The target is a cold-shock DNA-binding family protein from Hyphomicrobiales: MNFFCVTITRNVRVCALEKNMTTGTVKWFNGQKGFGFIQPDDGGNDVFVHVSAVERAGLAGLAEGQKVNFELKTDKMRGKVSAENLSLA

The starting design is a 70-residue minibinder: SYLNAVANGIDLYFADFEGSVEEARREGREMYRIFVLHAKSGRMRRRIRRVVEETMEFVLEEIEERKANQ

A model of the two together, with the target as the first chain:
Amino acid sequence: MNFFCVTITRNVRVCALEKNMTTGTVKWFNGQKGFGFIQPDDGGNDVFVHVSAVERAGLAGLAEGQKVNFELKTDKMRGKVSAENLSLA
Amino acid sequence: SYLNAVANGIDLYFADFEGSVEEARREGREMYRIFVLHAKSGRMRRRIRRVVEETMEFVLEEIEERKANQ
């Protein structure tokens, strides 16, 4: 959970909860099976990405080594994390 | 770790799977083959196999339950 703060006036600051967006590098993506993994730049656990998220982003696929921005999505029912809201970095 | 990512990925991959149990089993074997292509050692390959086998066991049971409730 990330915060950012902006100063509205000299004496007043506003902090807001930043979206859980991060940058990572595609570890590998198998277009035939339609999934792969992204390694977050912050060194966290590898994150699963399904081809549906890639297609929703308007991308034909991902290439090993590609830098991407993405959001961590937690599946409420299963508690598992995957990548969503992809874009090329 | 990669092993945690493998388990999570299998779980998510099959979350909305609508095929038969046998199709799911086939998909699981193909996923295993792909995961091991990215393993650097025999020890890592054995660990991946165990994680896949254990995770797929739960996945197949869930798929059977979904089919039974249709």
């Amino acid at each position: 959970m990330n915060f950012f703060c902006v100063t509205i006036t000299r004496n007043v600051r506003v902090c807001a909860l930043e979206k859980n967006m991060t940058t990572g590098t595609v570890k590998w993506f198998n277009g035939q099976k339609g999934f792969g993994f992204i390694q977050p730049d912050d060194g966290g656990n590898d994150v699963f990405v399904h081809v549906s998220a890639v297609e929703r982003a308007g991308l034909a696929g991902l290439a090993e080594g590609q830098k991407v921005n993405f959001e961590l999505k937690t599946d409420k029912m299963r508690g598992k994390v995957s990548a969503e809201n992809l874009s090329l970095a | 770790s990669y092993l945690n990512a493998v388990a999570n990925g299998i779980d998510l991959y099959f979350a909305d799977f609508e095929g038969s149990v046998e199709e799911a089993r086939r998909e699981g074997r193909e996923m295993y083959r792909i995961f091991v292509l990215h393993a650097k050692s025999g020890r890592m390959r054995r660990r991946i196999r165990r994680v896949v086998e254990e995770t797929m066991e739960f996945v197949l049971e869930e798929i059977e339950e979904r089919k039974a409730n249709q």

The site lies mostly on the target's strands, where Trp28, Phe35, Phe37 and Phe48 form an aromatic patch bordered by the basic residues Lys33, Arg78 and Lys80. The binder covers the patch with Tyr2, Ala5, Leu12 and Tyr13 from helix 1 and Met31, Ile34, Phe35 and His38 from helix 2, while its acidic side chains meet the border. All structures and binding effects described here, however plausible, are computed and have not been measured.

Consider Met31→Leu with His38→Phe. Relative to the starting design, which is the running best, predicted affinity is lowered. Binder Met31 rests against target Phe35, and binder His38 against target Trp28. Leucine is branched and less adaptable than methionine, and phenylalanine lacks histidine's polar nitrogens. Either change could disturb the fit, but the variant has no reliable bound structure to show which.

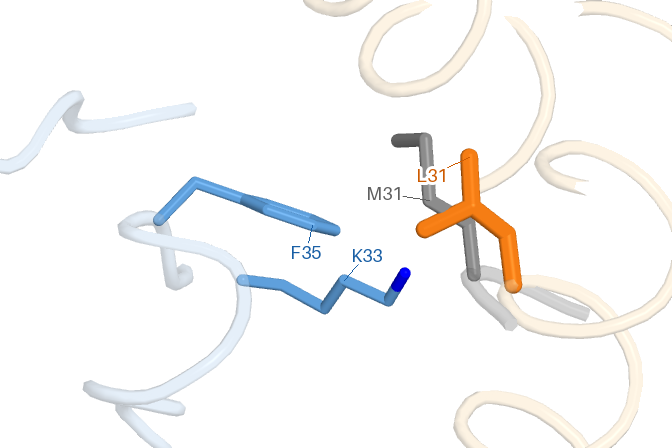
Met31→Leu near target Lys33 and Phe35, with the old side chain in gray, the new one in orange and target residues in blue. Throughout, dashed lines are the polar contacts of just the one model drawn; a bond that most other predictions lack is treated as absent in the text.

With Ser1→Leu and His38→Ile, modelled engagement of the target wanes sharply. Binder Ser1 makes a backbone hydrogen bond to target Asn45, which leucine could in principle keep, whereas isoleucine removes the flat ring that lay against target Trp28. That makes position 38 a reasonable suspect, though the new contacts cannot be placed.

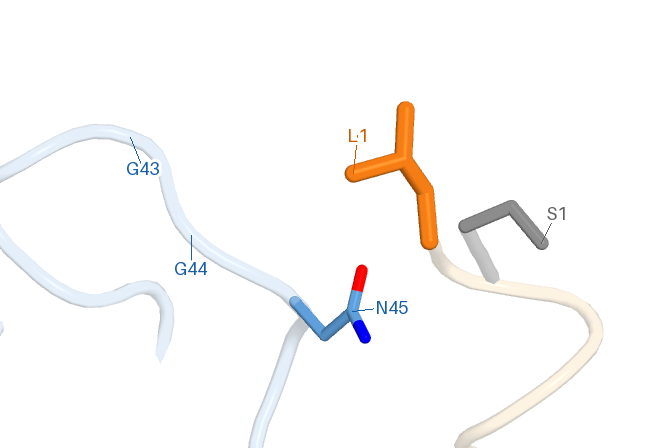
Ser1→Leu near target Gly43, Gly44 and Asn45.

In the computations, Tyr2→Asp with His38→Leu weakens binding greatly. Binder Tyr2 lies against target Lys27 and Phe37 and hydrogen-bonds to Trp28, a set of contacts that a short, charged aspartate is unlikely to cover. No dependable pose emerges, perhaps because target Trp28 loses two ring-bearing partners at once.

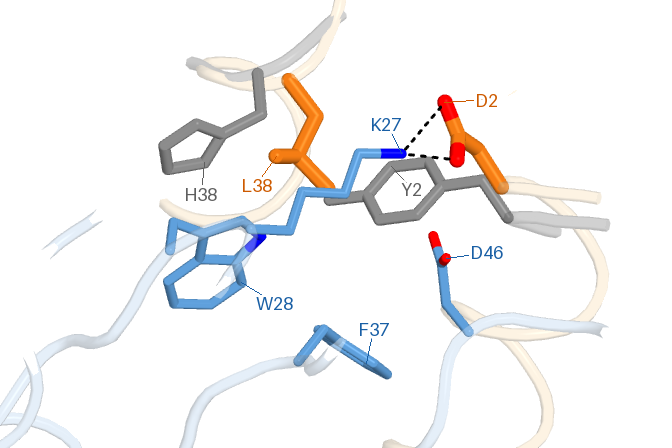
Tyr2→Asp and His38→Leu with target Lys27, Trp28, Phe37 and Asp46.

Glu30→Lys with His38→Tyr, compared with the running best, is predicted to reduce affinity severely. Binder Glu30, on helix 2, forms a salt bridge with target Lys33, so lysine would turn attraction into repulsion. Tyrosine keeps a ring at position 38, but a longer one. With the binding mode uncertain, either could be responsible.

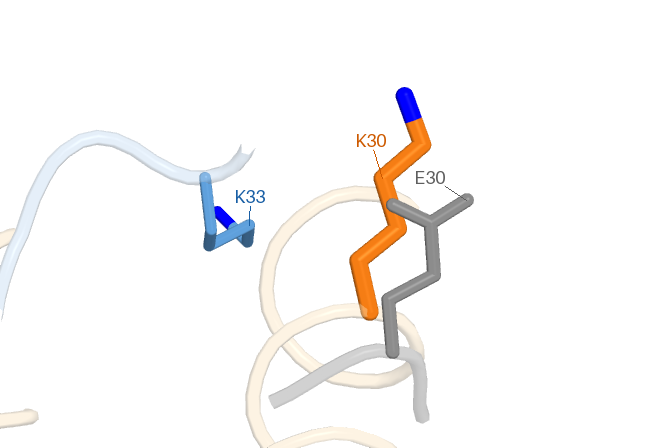
Glu30→Lys beside target Lys33.

The variant carrying Ile34→Met and His38→Ile is judged far worse than the running best in predicted binding. Binder Ile34 sits among target Trp28, Asn30 and Lys33, one helical turn from His38. Trading its compact shape for a flexible chain while removing the neighbouring ring may loosen the packing around the tryptophan, although the complex is too uncertain to confirm this.

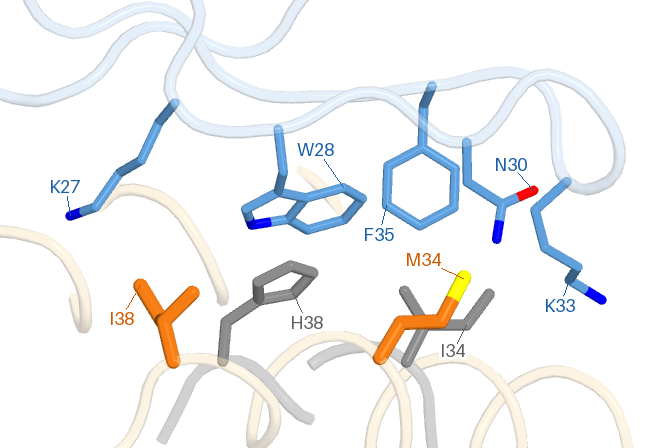
Ile34→Met and His38→Ile with target Trp28, Asn30, Lys33 and Phe35.

Consider the binder's Phe35→Ala together with His38→Tyr. Expected affinity falls below that of the running best. Binder Phe35 touches target Trp28, Phe35 and Phe37, in the middle of the patch. Alanine would probably leave a hollow there, but the variant has no trustworthy pose, and the tyrosine may also contribute.

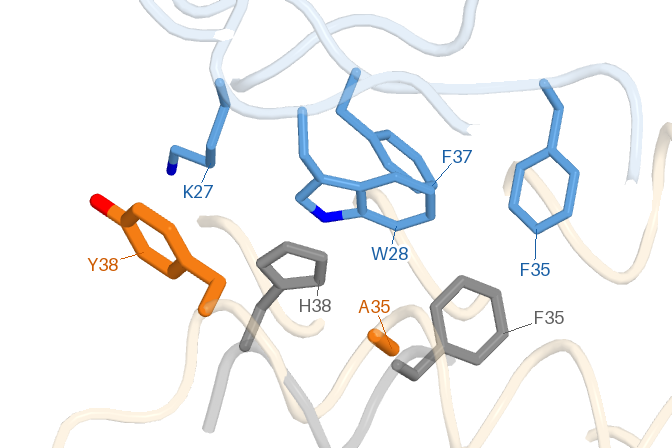
Binder Phe35→Ala and His38→Tyr with target Trp28, Phe35 and Phe37.

Predicted engagement by the Asp11→Ala and Glu30→Gly variant drops steeply. Binder Asp11, on helix 1, pairs with target Arg78 and leans on Lys80, so these replacements together remove salt bridges to both Arg78 and Lys33 of the target. Glycine also tends to destabilize helices. Either effect could explain why no clear bound arrangement is found.

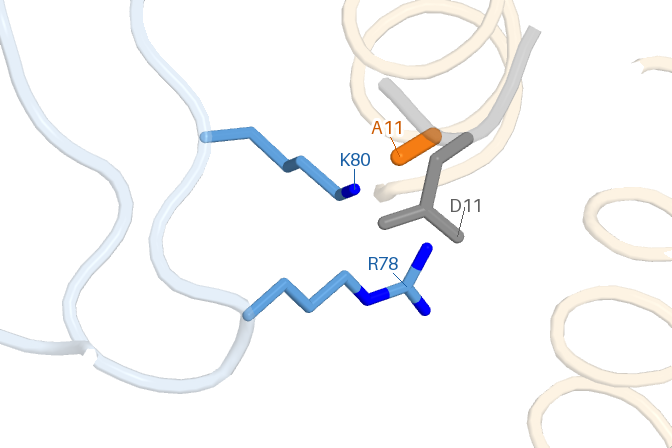
Asp11→Ala beside target Arg78 and Lys80.

Ala15→Ser is computed to leave binding about unchanged. Binder Ala15, on helix 1, sits against target Arg78, which the serine only grazes. This small contact appears to matter little, and the running best keeps its alanine.

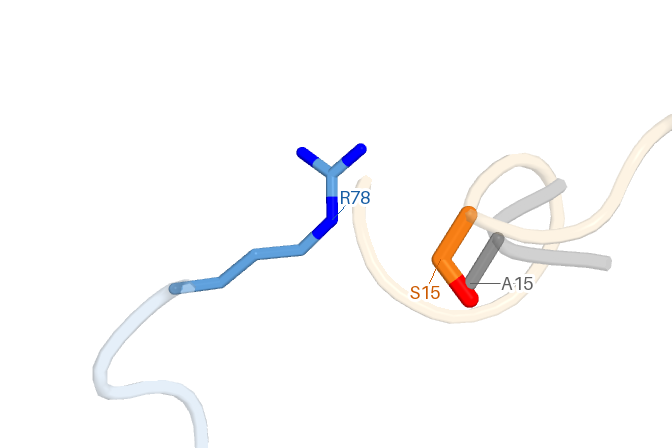
Ala15→Ser beside target Arg78.

Val6→Ile with Asp11→Glu, compared with the running best, is predicted to enhance affinity. At position 6 on helix 1, valine and isoleucine alike only brush target Phe37. The clearer change is at position 11, where the longer glutamate forms a salt bridge with target Lys80 in place of Arg78. That pairing may suit the geometry better, though the isoleucine's share cannot be separated. Both replacements are carried forward.

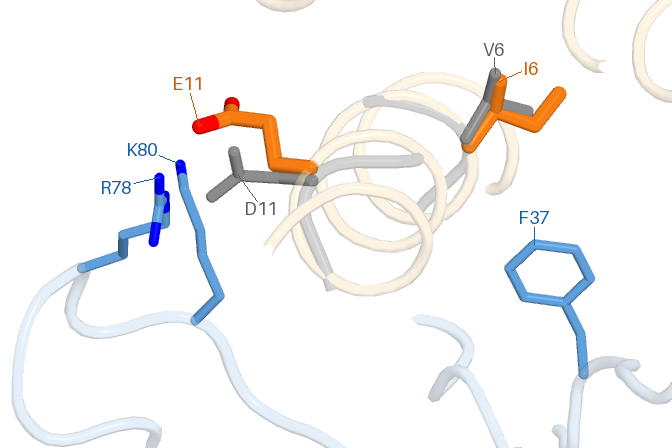
Asp11→Glu and Val6→Ile with target Phe37, Arg78 and Lys80.

Set against the new running best, the Glu11→Lys variant is judged worse in modelled binding. The lysine still touches target Lys80, but a salt bridge has become two adjacent positive charges. As a lone replacement, it gives good reason to infer that this position prefers an acid to a base.

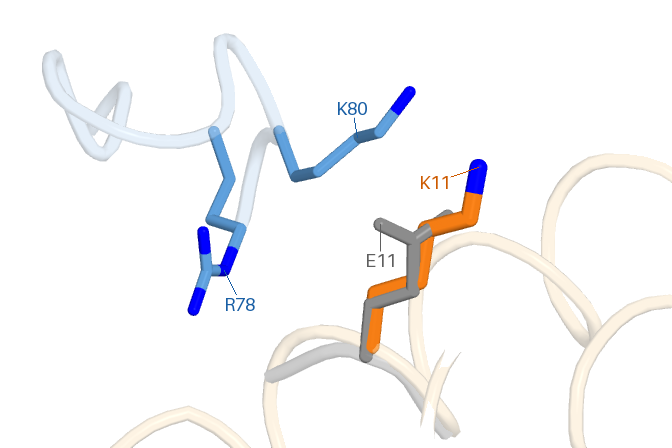
Glu11→Lys beside target Arg78 and Lys80.

Consider Leu12→Asp with Glu30→Asp. Predicted affinity is lower than for the running best. Binder Leu12 nestles against target Phe48, Asp75 and Lys80; aspartate keeps only Phe48 and adds a salt bridge to target Lys73. Binder Asp30 pairs with target Lys33, which Glu30 now merely touches. Nearby, binder Tyr13 moves from target Phe35 to His50, binder Ile34 gains target Phe35, and binder Tyr2 loses packing against target Trp28. The new salt bridges may not repay the cost of putting a charge against an aromatic surface.

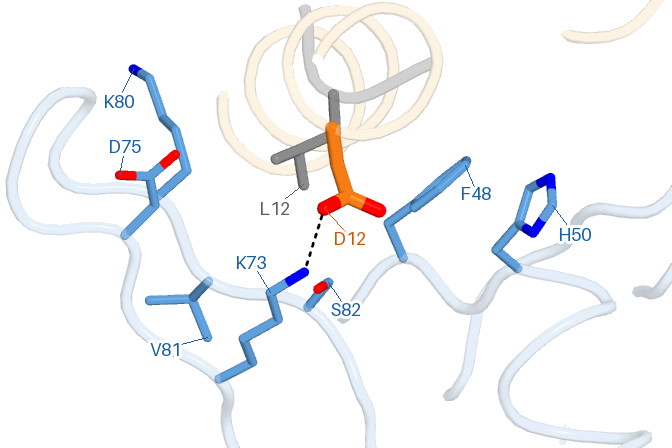
Leu12→Asp with target Phe48, His50, Lys73, Asp75 and Lys80.

With Tyr32→Leu, modelled engagement intensifies. Neither side chain at this helix 2 position makes lasting contact with the target, yet the interface shifts. Binder Tyr2, Ile6 and Ile34 gain packing against target Asp46, Phe37 and Phe35, respectively, while Tyr2 gives up packing against target Trp28. The benefit is presumably indirect, perhaps arising from how the helices settle together. Leu32 joins the running best.

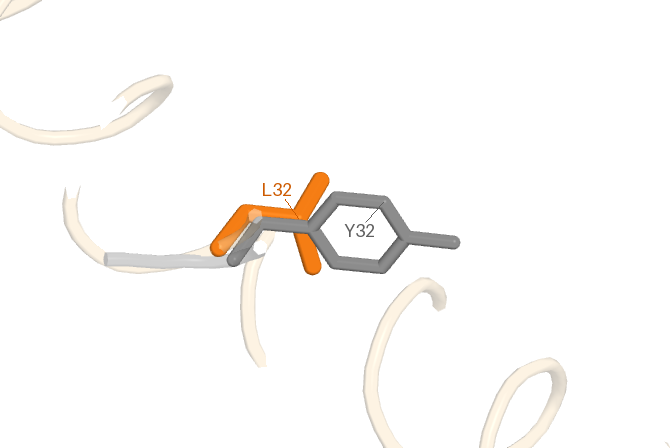
Tyr32→Leu, with no target residue near enough to be drawn.

In the computations, His38→Phe with Glu62→Asp weakens binding greatly. Binder Glu62 reaches from helix 3 to pair with target Arg78, and the shorter aspartate may fall short. Phenylalanine again changes the ring offered to target Trp28. The binder cannot be placed with confidence, so the cause stays open.

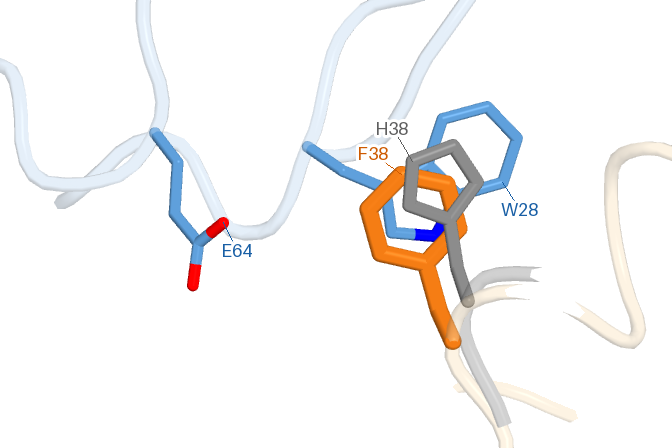
His38→Phe, laid onto the earlier design's pose, with target Trp28 and Glu64.

Leu12→Ser with Glu30→Ala is predicted to reduce affinity far below that of the running best. Serine offers little of the nonpolar bulk that leucine sets against target Phe48, Asp75 and Lys80, and alanine has less reach toward target Lys33. Lost packing on both helices is a plausible cause, though there is no reliable pose to check.

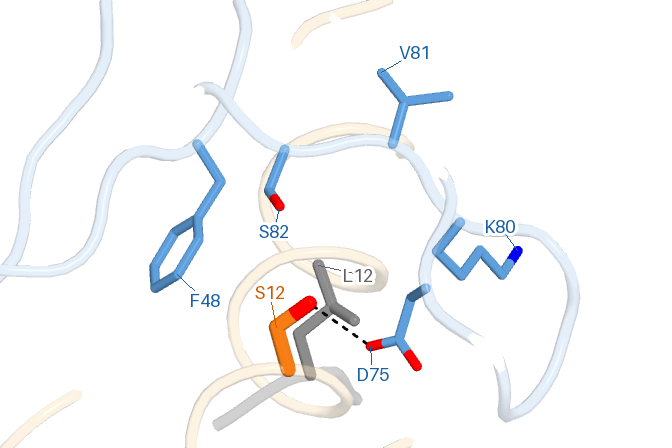
Leu12→Ser with target Phe48, Asp75 and Lys80.

The variant with Ser1→Gln and Glu11→Asp is judged worse than the running best in predicted binding. Binder Gln1 keeps the backbone hydrogen bond to target Asn45. Binder Asp11 returns to pairing with target Arg78 and touches Lys80 without a salt bridge. This fits a preference for the Lys80 pairing, although glutamine could carry a cost of its own.

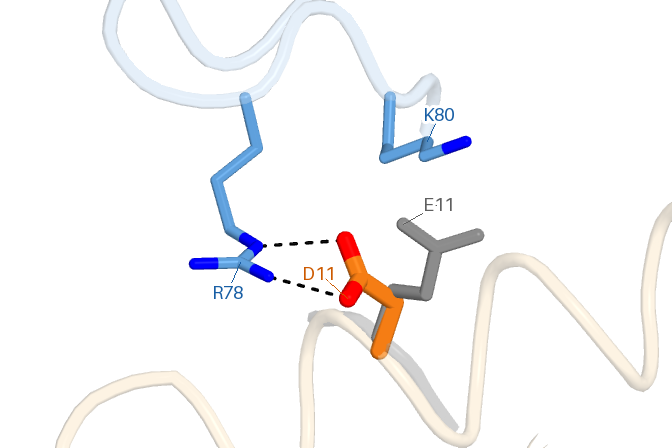
Glu11→Asp beside target Arg78 and Lys80.

Consider Glu11→Asp with Phe58→Glu. Expected affinity is neither appreciably raised nor lowered. Here binder Asp11 forms salt bridges with both target Arg78 and Lys80. On helix 3, position 58 loses its faint contact with Arg78, and binder Arg66 no longer sits close to that like charge. Aspartate may thus be adequate when it still pairs with Lys80 or when nearby repulsion eases. Neither replacement is kept.

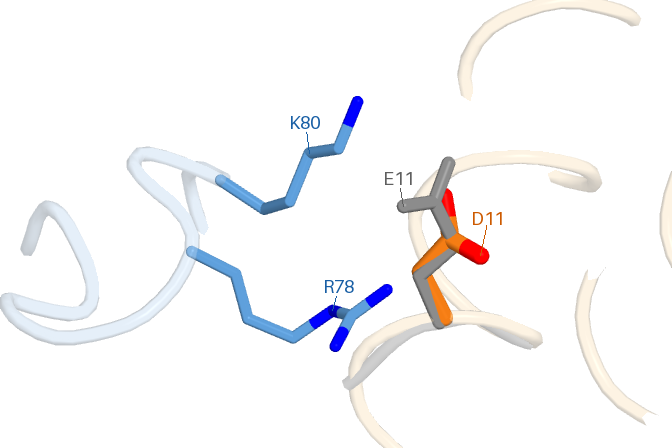
Glu11→Asp with target Arg78 and Lys80.

With the binder's Phe35→Ile and Lys67→Leu, predicted engagement strengthens. Isoleucine stays against target Trp28 and Phe35 but no longer reaches Phe37, while position 67 on helix 3 has no stable target contact before or after. The contacts do not explain the gain, and neither replacement can take sole credit. Both enter the running best.

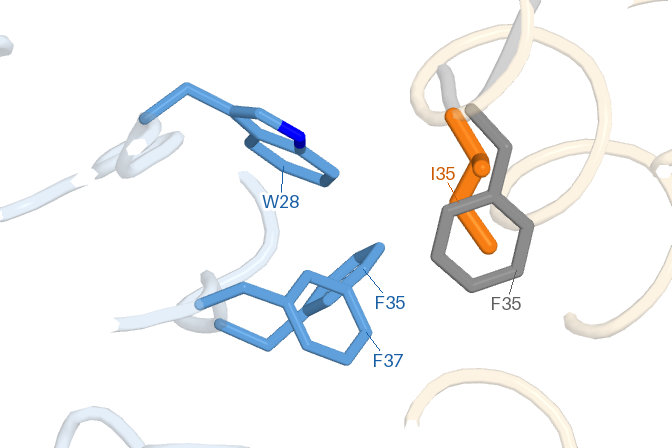
Binder Phe35→Ile with target Trp28, Phe35 and Phe37.

Leu37→Ser with Phe58→Leu is computed to leave binding essentially as it is. Binder position 37, on helix 2, makes no persistent target contact in either form, and Leu58 gives up only a glancing touch on target Arg78. Both positions seem peripheral, and the running best stands.

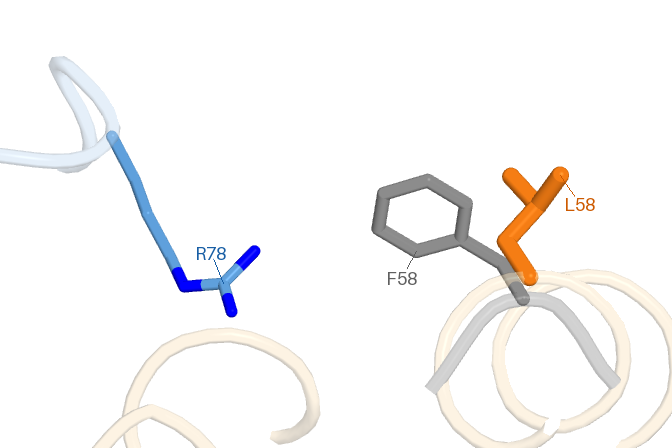
Phe58→Leu near target Arg78.

Asn4→Glu with Arg33→Leu, compared with the running best, is predicted roughly to preserve affinity. Neither original residue, on helices 1 and 2 respectively, holds a contact with the target. Binder Glu4 just grazes target Asn45, Leu33 stays uninvolved, and binder Glu30 trades packing for a salt bridge with target Lys33. These shifts appear to bring no net benefit, and the replacements are not kept.

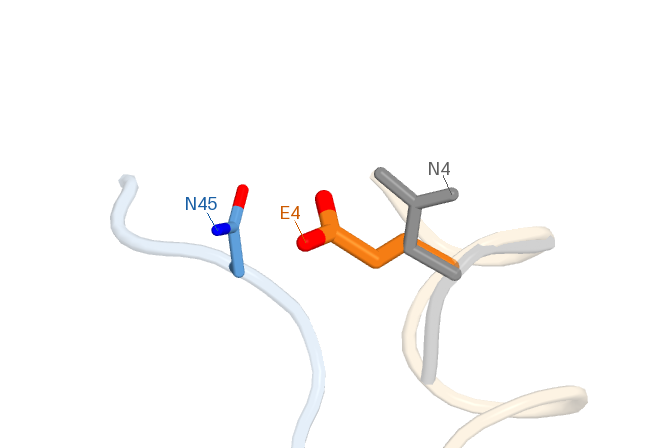
Asn4→Glu near target Asn45.

The best design overall carries Val6→Ile, Asp11→Glu, Tyr32→Leu, Phe35→Ile and Lys67→Leu. It is predicted to bind far better than the starting design, and its interface is modelled with confidence.

Its sequence is: SYLNAIANGIELYFADFEGSVEEARREGREMLRIIVLHAKSGRMRRRIRRVVEETMEFVLEEIEERLANQ

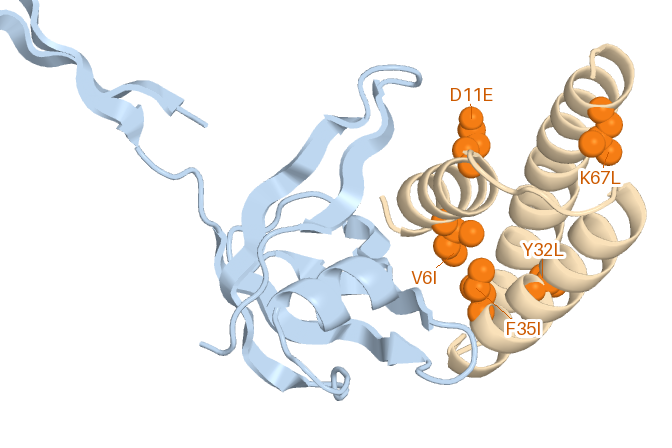
The whole final complex, with the target in pale blue, the binder in pale orange and side chains that differ from the start as orange spheres.

The predictions favor a binder that covers this target's aromatic patch with nonpolar and ring-bearing side chains. On helix 1, that means Tyr2, Ala5 and Ile6 around target Phe37, with Leu12 and Tyr13 at target Phe48. On helix 2, it means Met31, Ile34, Ile35 and His38 across target Phe35 and Trp28. Binder position 35 appears to need hydrophobic bulk, though not necessarily a ring. Histidine is the safest choice at 38, since every variant replacing it fares worse, albeit always alongside another replacement. Away from direct contact, leucine is favored over tyrosine at 32.

At the border, the predictions favor acids: binder Glu11 facing target Lys80, Glu27 and Glu30 facing target Lys33, and Glu62 facing target Arg78. They argue most directly against a positive charge at binder position 11. On the weaker evidence of paired replacements, they also advise against losing the acid at 30, shrinking 35 to alanine, or placing short polar or charged side chains at 2 and 12.